An arginine on a helix of the target, a YraN family protein from Senegalimassilia, marked this binding site: it paired with three glutamates of the starting nanobody (VHH).

Target: MVGIDTQHEAEGIAARFLTRHGYEIIARRWRCPSGTADIIARDSEELVFAGVAASRKAHPAARPVDSEKRARLESVAAAFTSRYDAECIPFRFDVVSVVIYDGSDRAMIRHHINALG

Starting nanobody: EVQLVESGGGLVQPGGSLRLSCAASGFTFSNYDMAWFRQAPGKEREFVAESSTSGKAKYGASVVGRFTMSRDDSKNTVYLQMNSLRAEDTAVYYCAAGETEGSILELLYWGQGTLVTVSS

Co-folded model of the target and the binder:
């Protein structure tokens, strides 16, 4: 578990990373009754619901997707696409793992495309 | 197909020296900041050294004065010269490549590591 400041810092890092890699950021911390999407982005083909896995531990390959978080993200995606009349647009779930090192001067970033399958 | 391959690890006595190398391929080497990290058994991965694209180096407090990082863009290789080694330097040493965004070095590619053991 990381503190909320660490999570929000990691979300900022992830959003900038996705922007540099050609994604358009549509929303950050988009909320609905069933939960929050950390980042909603678009590549040329799909909506991307990207969960940000923040850590100060040394493991860059973490894919921290438990069954509760996955179910919440699915519900959030359904809410988003319903609200914005976007049910016809294909979407996927990605994870961006961000490990922030002491002092916050350095970060390890790993993007897991289609991580929830 | 980005690859970072570390070499030069081994067993060395306290007070000794060792030189690590990291050969890079699959990207334009001169455009990336390079870094060394290490991870001792059961501990968090720790910053050791970085070299900017211009070759300017920074060091972690625990190694400053003892370790020297350099880069050779003609060979797509970075080096870590480790002198005055101590038992606490025992770790797997990782090479990494990244880009600086604002005040943060963002490390995008990592090697598999090379083991350095400092033991009497």
């Amino acid at each position: 578990m990381v503190g909320i400041d660490t999570q929000h810092e990691a979300e900022g890092i992830a959003a900038r990373f996705l922007t540099r890699h050609g994604y358009e950021i549509i929303a950050r911390r988009w909320r609905c009754p069933s939960g929050t999407a950390d980042i909603i982005a678009r590549d040329s083909e799909e909506l991307v619901f990207a969960g940000v896995a923040a850590s100060r531990k040394a493991h860059p390959a973490a894919r921290p997707v438990d069954s509760e978080k996955r179910a919440r993200l699915e519900s959030v995606a359904a809410a988003f696409t319903s609200r914005y009349d976007a049910e016809c647009i294909p979407f996927r779930f990605d994870v961006v793992s961000v490990v922030i090192y002491d002092g916050s001067d350095r970060a390890m970033i790993r993007h897991h495309i289609n991580a929830l399958g | 197909e980005v690859q970072l391959v570390e070499s030069g690890g081994g067993l060395v006595q306290p007070g000794g020296s060792l030189r690590l190398s990291c050969a890079a391929s699959g990207f334009t080497f001169s455009n990336y900041d390079m870094a060394w990290f290490r991870q001792a058994p059961g501990k968090e991965r720790e910053f050791v050294a970085e070299s900017s694209t211009s070759g300017k180096a920074k060091y972690g407090a625990s190694v400053v004065g003892r370790f020297t990082m350099s880069r050779d863009d003609s060979k797509n290789t970075v080096y870590l010269q480790m002198n005055s080694l101590r038992a606490e330097d025992t770790a797997v040493y990782y090479c990494a490549a990244g880009e600086t965004e604002g005040s943060i070095l963002e490390l995008l590619y990592w090697g598999q590591g090379t083991l350095v053991t400092v033991s009497s």

Residues were numbered sequentially along each chain, not by an antibody scheme. Nothing was measured in a laboratory; every structure and every effect was computed.

That arginine, Arg20, lay in the helical part of the target site with Ile13, Arg16, Phe17 and His21. Nearby, target residues Asp105 to Ile109 formed a strand, to which the nanobody's CDR3 loop was hydrogen-bonded backbone to backbone. Outside CDR3, binder Phe37, Phe47 and Trp110 rested on target Tyr101, Arg106 and Met108, respectively, and binder Glu50 formed a salt bridge with Arg106.

All replacements fell in CDR3. Each variant was built on and compared with the best design so far, called the template.

## Variant 1: E106I

Binder Glu106 had formed a salt bridge with target Arg20 and lain against Ile109. With isoleucine in its place, predicted affinity increased. Ile106 contacted target Ile13 and Ile109, and binder Glu99 came to rest against Arg20. A hydrocarbon side chain probably suited the two isoleucines better than a carboxylate, while other glutamates still served the arginine. This variant became the template.

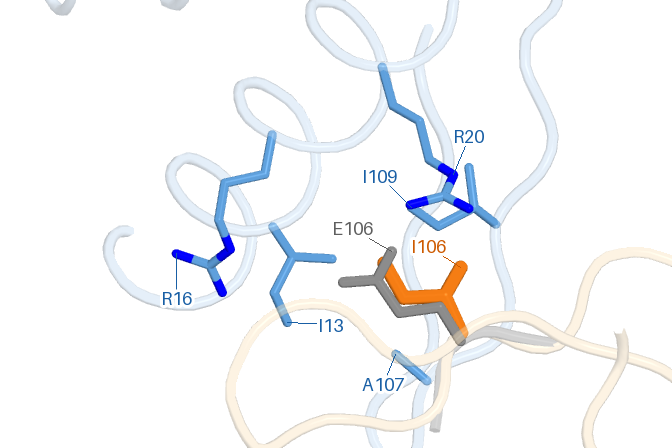
E106I is shown with target Ile13, Arg20 and Ile109, with the old side chain gray, the new one orange and target residues blue. These views use one predicted model apiece and draw its polar contacts as dashes; a bond that most other predictions lack is treated as absent in the text.

## Variant 2: E101F and L105I

Binder Glu101 had paired with target Arg20, while binder Leu105 touched target Arg106 and made backbone hydrogen bonds to Asp105 and Ala107. Predicted binding was much weaker after both were replaced, and no reliable complex emerged. Loss of a charge pair or added branching next to the paired backbone could have been responsible.

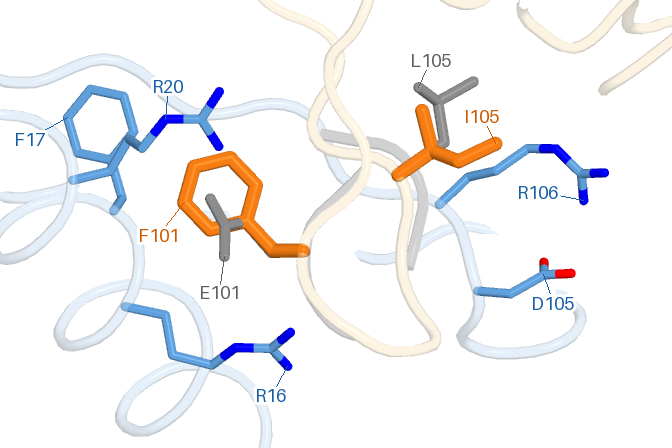
E101F and L105I are shown with target Arg16, Arg20, Asp105 and Arg106.

## Variant 3: L108R

Arginine replaced binder Leu108, which had rested on target Phe17. Predicted affinity decreased sharply, and the nanobody could not be placed with confidence. A long, charged side chain was presumably a poor substitute at this nonpolar contact.

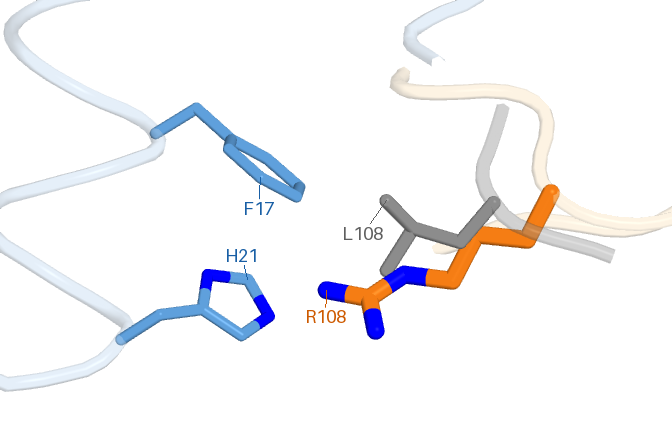
L108R is shown beside target Phe17 and His21.

## Variant 4: T100W

Binder Thr100 had only grazed target Arg20. Tryptophan here gave far weaker predicted binding and no dependable binding geometry. So faint an original contact did not explain the loss, although the bulky ring may have disturbed the loop.

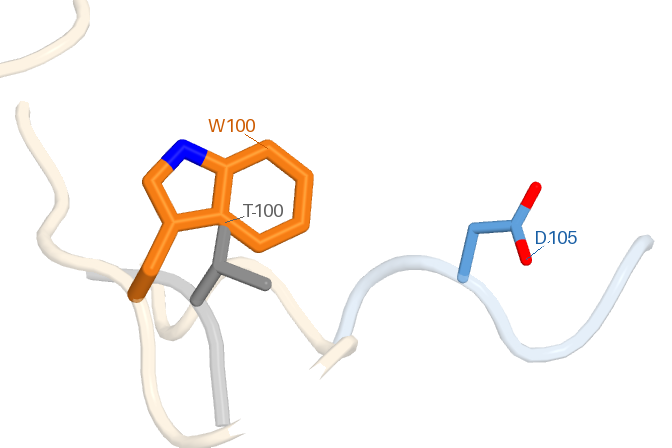
T100W is shown with target Asp105.

## Variant 5: L105T

Threonine replaced binder Leu105, which had bonded to the target strand and leaned on Arg106. A large decrease in predicted affinity followed, with the arrangement of the chains left uncertain. Threonine has the same backbone bonding groups, so the size, shape or nonpolar character of leucine probably mattered.

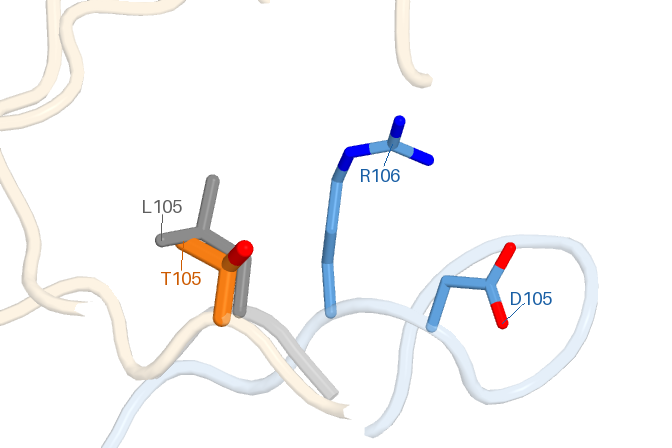
L105T is shown next to target Asp105 and Arg106.

## Variant 6: I104P

Binder Ile104 had touched target Ile13, Asp105 and Arg106. Predicted binding was weaker with proline. Pro104 kept all three contacts and added a backbone hydrogen bond to target Arg16, but binder Glu101 lost its salt bridge with Arg20. The rigid ring may have shifted the loop at the expense of that pair.

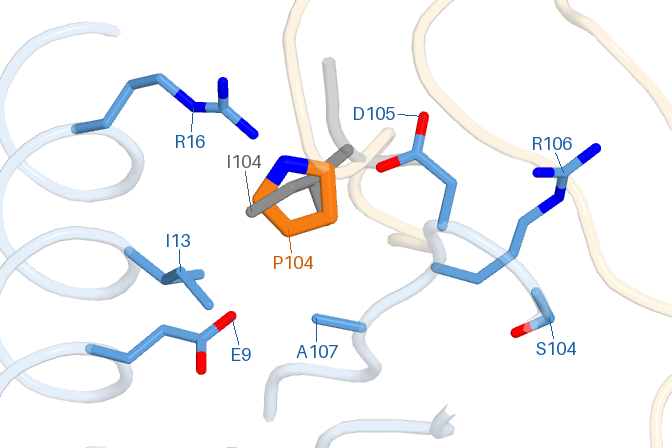
I104P is shown among target Ile13, Arg16, Asp105 and Arg106.

## Variant 7: E99R

This replacement reversed the charge of binder Glu99, which had lain against target Arg20 in a salt bridge. Predicted affinity decreased greatly, and no trustworthy complex was obtained. An attraction had probably become a repulsion between two arginines.

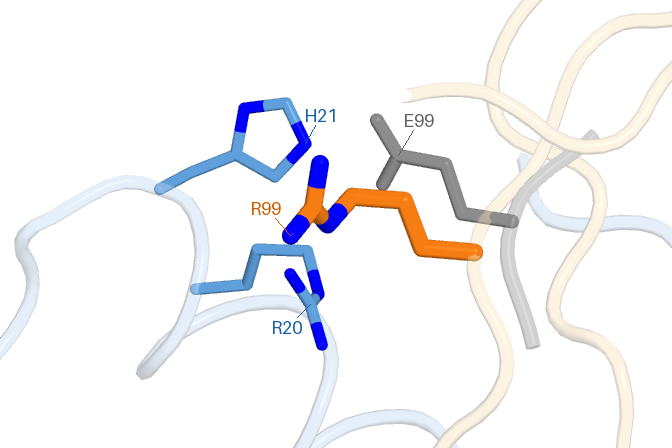
E99R is shown with target Arg20 and His21.

## Variant 8: E101D and L108I

Binder Glu101 had formed a salt bridge with target Arg20, and binder Leu108 had contacted Phe17. Together, the two conservative replacements gave stronger predicted binding. Asp101 lay against both Arg16 and Arg20 and formed salt bridges with each, while Ile108 stayed on Phe17. Binder Glu99 shifted its close packing from Arg20 to His21. The extra charge pair was a plausible cause, but neither replacement was tested alone. Both were carried into the new template.

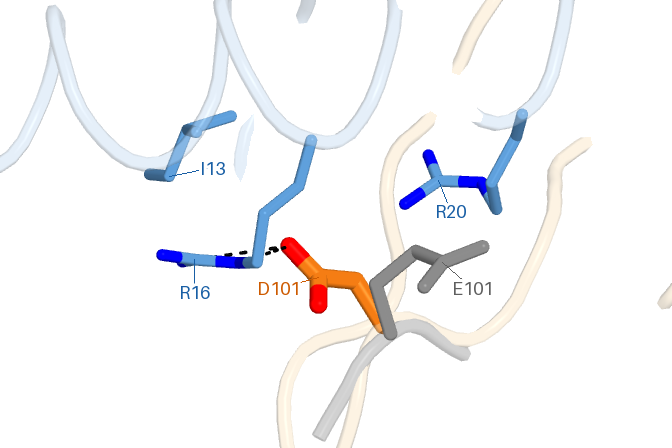
E101D is shown with target Ile13, Arg16 and Arg20.

## Variant 9: L105W

Tryptophan replaced binder Leu105, which in this template engaged target Asp105 and Ala107 through its backbone. Predicted binding became much weaker, and the model gave no confident placement. Since the smaller threonine had also fared badly, the position seemed to need a particular shape, which extra nonpolar bulk did not supply.

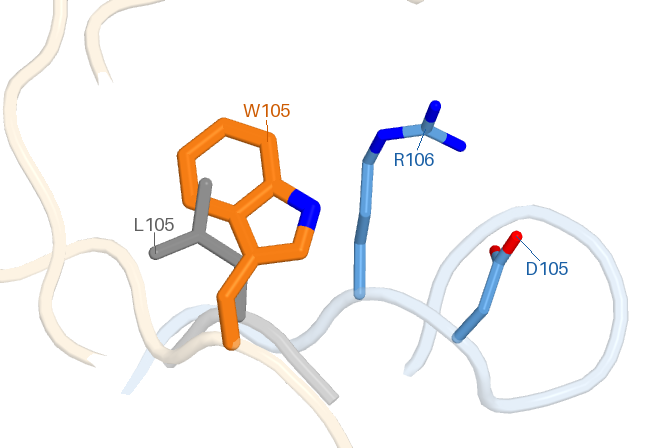
L105W is shown beside target Asp105 and Arg106.

## Variant 10: D101Q

Binder Asp101 had bridged target Arg16 and Arg20. When it became glutamine, predicted affinity decreased. Gln101 still touched Arg16 but formed neither salt bridge, suggesting that a neutral amide could not stand in for a negative charge between two arginines.

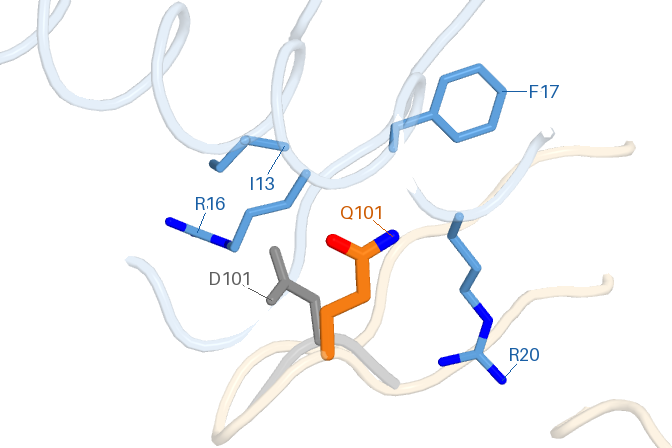
D101Q is shown with target Ile13, Arg16, Phe17 and Arg20.

## Variant 11: I108V

Valine shortened the side chain of binder Ile108, which had sat on target Phe17, by one carbon. The decrease in predicted affinity was large. Val108 touched both Phe17 and Ile109, but binder Glu99 lost its hydrogen bond and packing with target His21, and binder Glu44 lost a hydrogen bond to the backbone of target Ala58. The smaller residue may have let the nanobody settle differently, disturbing even distant contacts.

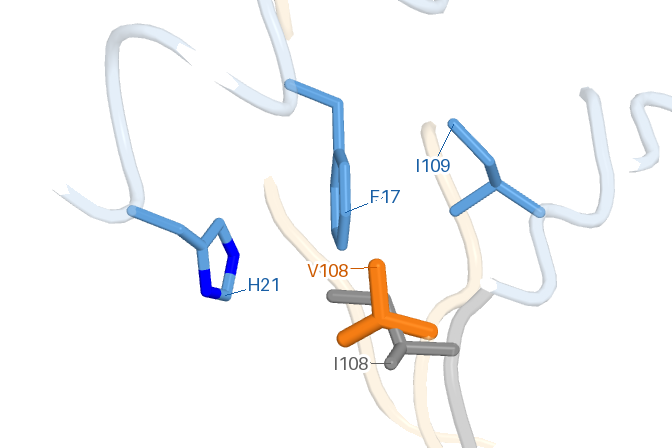
I108V is shown with target Phe17, His21 and Ile109.

## Variant 12: T100K

Binder Thr100 had made no consistent contact with the target in this template. With lysine, predicted binding was stronger. Lys100 merely brushed target Arg20, and binder Glu99 moved its packing from His21 back to Arg20. These contacts did not explain the gain; flexible lysine may have favored a useful loop shape where rigid tryptophan had not. The variant became the template.

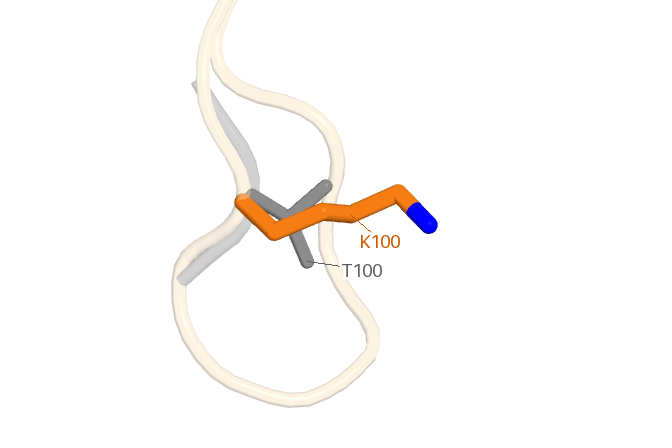
T100K is shown with no target residue close enough to be drawn.

## Variant 13: L105P

Proline replaced binder Leu105, whose backbone had been hydrogen-bonded to target Asp105 and Ala107. Predicted affinity decreased steeply, leaving no credible binding arrangement. Proline lacks the backbone NH used in strand pairing, which probably compounded the loss of the leucine side chain.

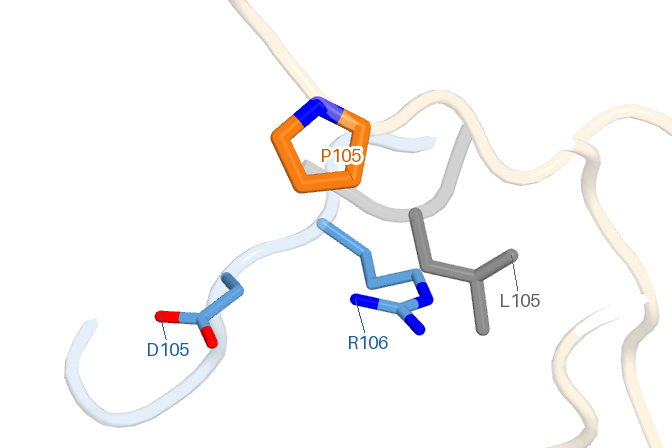
L105P is shown next to target Asp105 and Arg106.

## Variant 14: D101Y

Binder Asp101, the partner of target Arg16 and Arg20, was changed to tyrosine. Weaker predicted binding resulted. The new ring lay against Arg16, Phe17 and Arg20, but both salt bridges disappeared, as did the hydrogen bond from binder Glu99 to target His21 and the contact of binder Ile104 with target Ile13. Broader packing apparently did not make up for the missing charge.

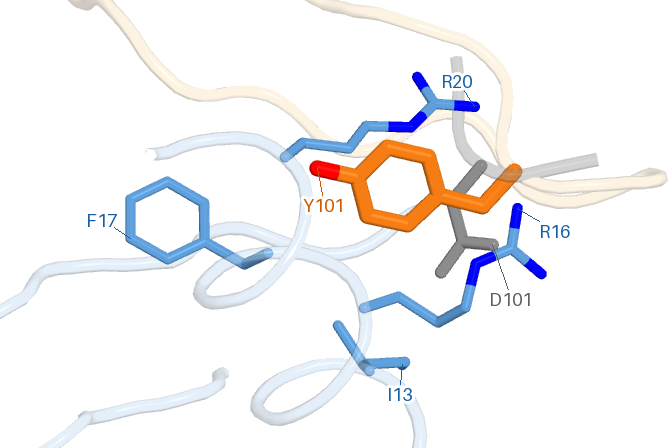
D101Y is shown with target Arg16, Phe17 and Arg20.

## Variant 15: I106F

Phenylalanine replaced binder Ile106, which in this template touched target Ile109. Predicted affinity was essentially unchanged. Phe106 reached Ile13, Arg16, Phe17 and Arg20 as well as Ile109, and binder Lys100 and Asp101 gained backbone hydrogen bonds to the helix. However, binder Ile104 lost contact with target Asp105 and Arg106. Gains on the helix may have been offset on the strand, and the template kept Ile106.

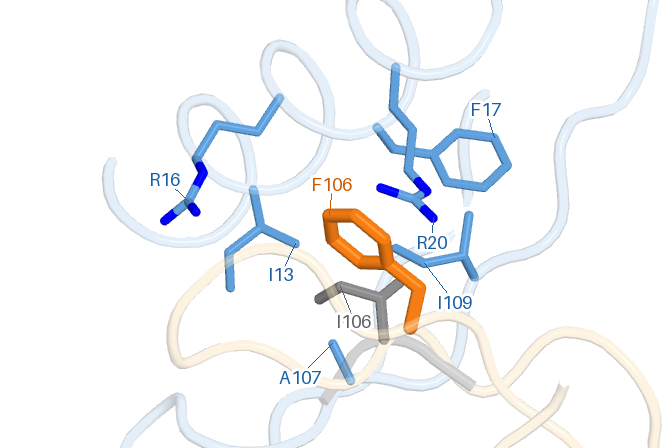
I106F is shown among target Ile13, Arg16, Phe17, Arg20 and Ile109.

## Variant 16: L105I and L107V

Binder Leu105 had made backbone hydrogen bonds to target Asp105 and Ala107, and binder Leu107 to Ala107 and Ile109. With both replaced, predicted binding was far weaker. The backbone bonds persisted, and Val107 touched target Met108. Binder Lys58 gained a salt bridge with target Asp105 but approached the like-charged Arg106. That repulsion or a poorer fit of the beta-branched side chains may have contributed, though the contacts did not clearly account for so large a loss.

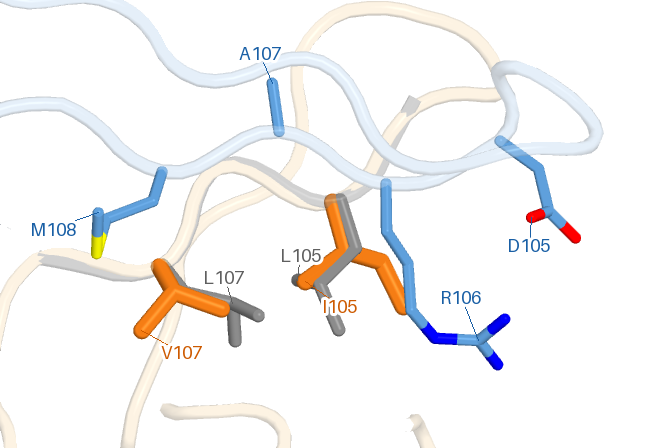
L105I and L107V are shown along target Asp105, Arg106, Ala107 and Met108.

## Variant 17: D101Y and L105D

Binder Asp101 had paired with target Arg16 and Arg20, and binder Leu105 with the backbone of the target strand. The double replacement greatly decreased predicted affinity and yielded no reliable complex. D101Y alone had cost less, so L105D probably added to the loss, perhaps by removing the leucine and putting a negative charge near the target's own Asp105.

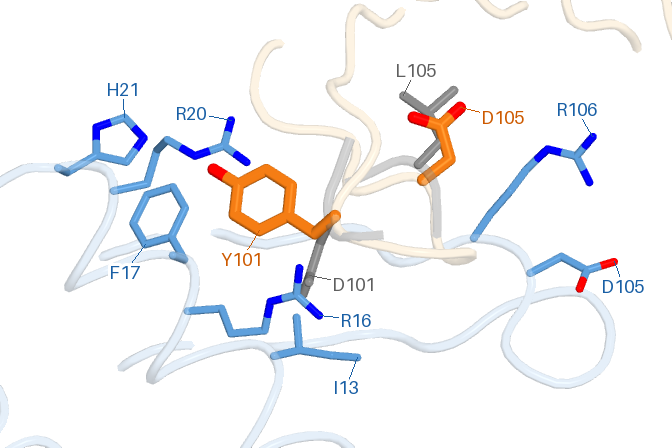
D101Y and L105D are shown with target Arg16, Arg20, Asp105 and Arg106.

## Variant 18: I106F and L107F

Phenylalanines replaced binder Ile106, which had touched target Ile109, and binder Leu107, which had bonded to the backbone of Ala107 and Ile109. Predicted binding was markedly weaker. Phe106 contacted Ile13, Phe17 and Ile109, while Phe107 kept the backbone bonds and touched Arg106. Binder Asp101 lost its salt bridge with Arg20, and binder Ile104 lost its strand contacts. Because I106F alone had been neutral, the ring at 107, by itself or with its neighbor, probably crowded the loop.

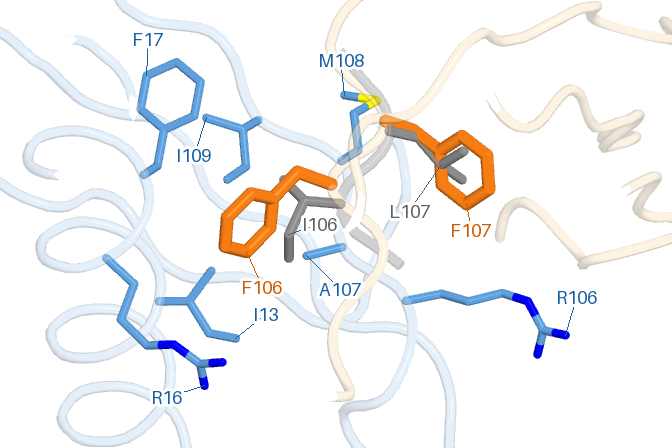
I106F and L107F are shown with target Ile13, Phe17, Arg106 and Ile109.

## Variant 19: E99W and D101Q

Binder Glu99 had engaged target Arg20 and His21, and binder Asp101 had paired with Arg16 and Arg20. A steep decrease in predicted affinity accompanied these replacements, and the binding geometry was uncertain. The loss exceeded that from D101Q alone, plausibly because both acidic partners of Arg20 were gone, although the bulk of tryptophan may also have mattered.

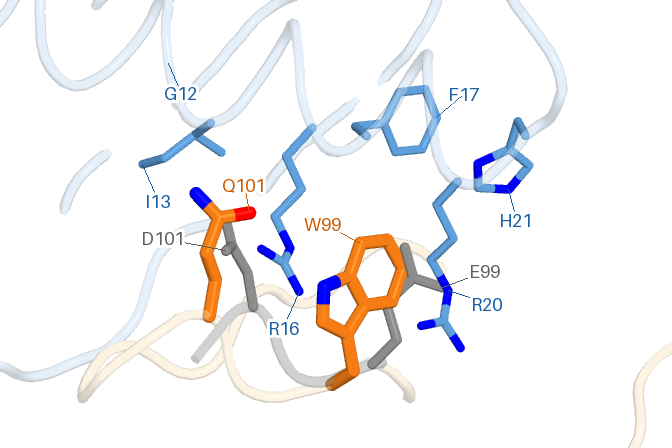
E99W and D101Q are shown with target Arg16, Phe17, Arg20 and His21.

## The final design

Variant 12 was the best overall, carrying T100K, E101D, E106I and L108I. Its interface was modelled with confidence, and its predicted binding was much stronger than that of the starting nanobody.

Final nanobody: EVQLVESGGGLVQPGGSLRLSCAASGFTFSNYDMAWFRQAPGKEREFVAESSTSGKAKYGASVVGRFTMSRDDSKNTVYLQMNSLRAEDTAVYYCAAGEKDGSILILIYWGQGTLVTVSS

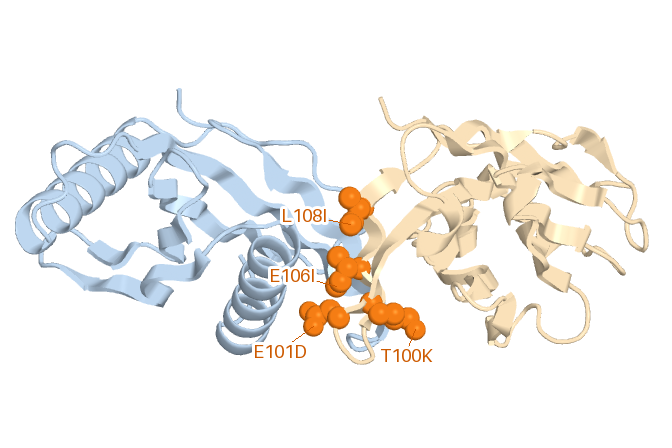
The whole final complex is shown with the target pale blue, the binder pale orange and side chains that differ from the start as orange spheres.

## What the predictions favored

Against the target helix, the predictions favored two acidic binder residues: Glu99 for Arg20 and His21, and Asp101 for Arg16 and Arg20. Between them, lysine was preferred at position 100, for reasons the contacts did not reveal.

Along the target strand, they favored a backbone pairing through binder Leu105 and Leu107, flanked by nonpolar side chains of fitting size. These were Ile104 against target Ile13, Asp105 and Arg106; isoleucine or phenylalanine at 106 against Ile109; and isoleucine or leucine at 108 against Phe17. Binder Phe37, Glu44, Phe47, Glu50 and Trp110 completed the interface but were never varied.

The changes to avoid were loss or reversal of the charges at 99 and 101, tryptophan at 100, proline at 104, and a shorter or positively charged residue at 108. Every variant that replaced Leu105 or Leu107 had much weaker predicted binding, although Leu107 was changed only alongside another residue. Additional contacts were not enough to raise predicted affinity when they displaced the salt bridges or the packing on the strand.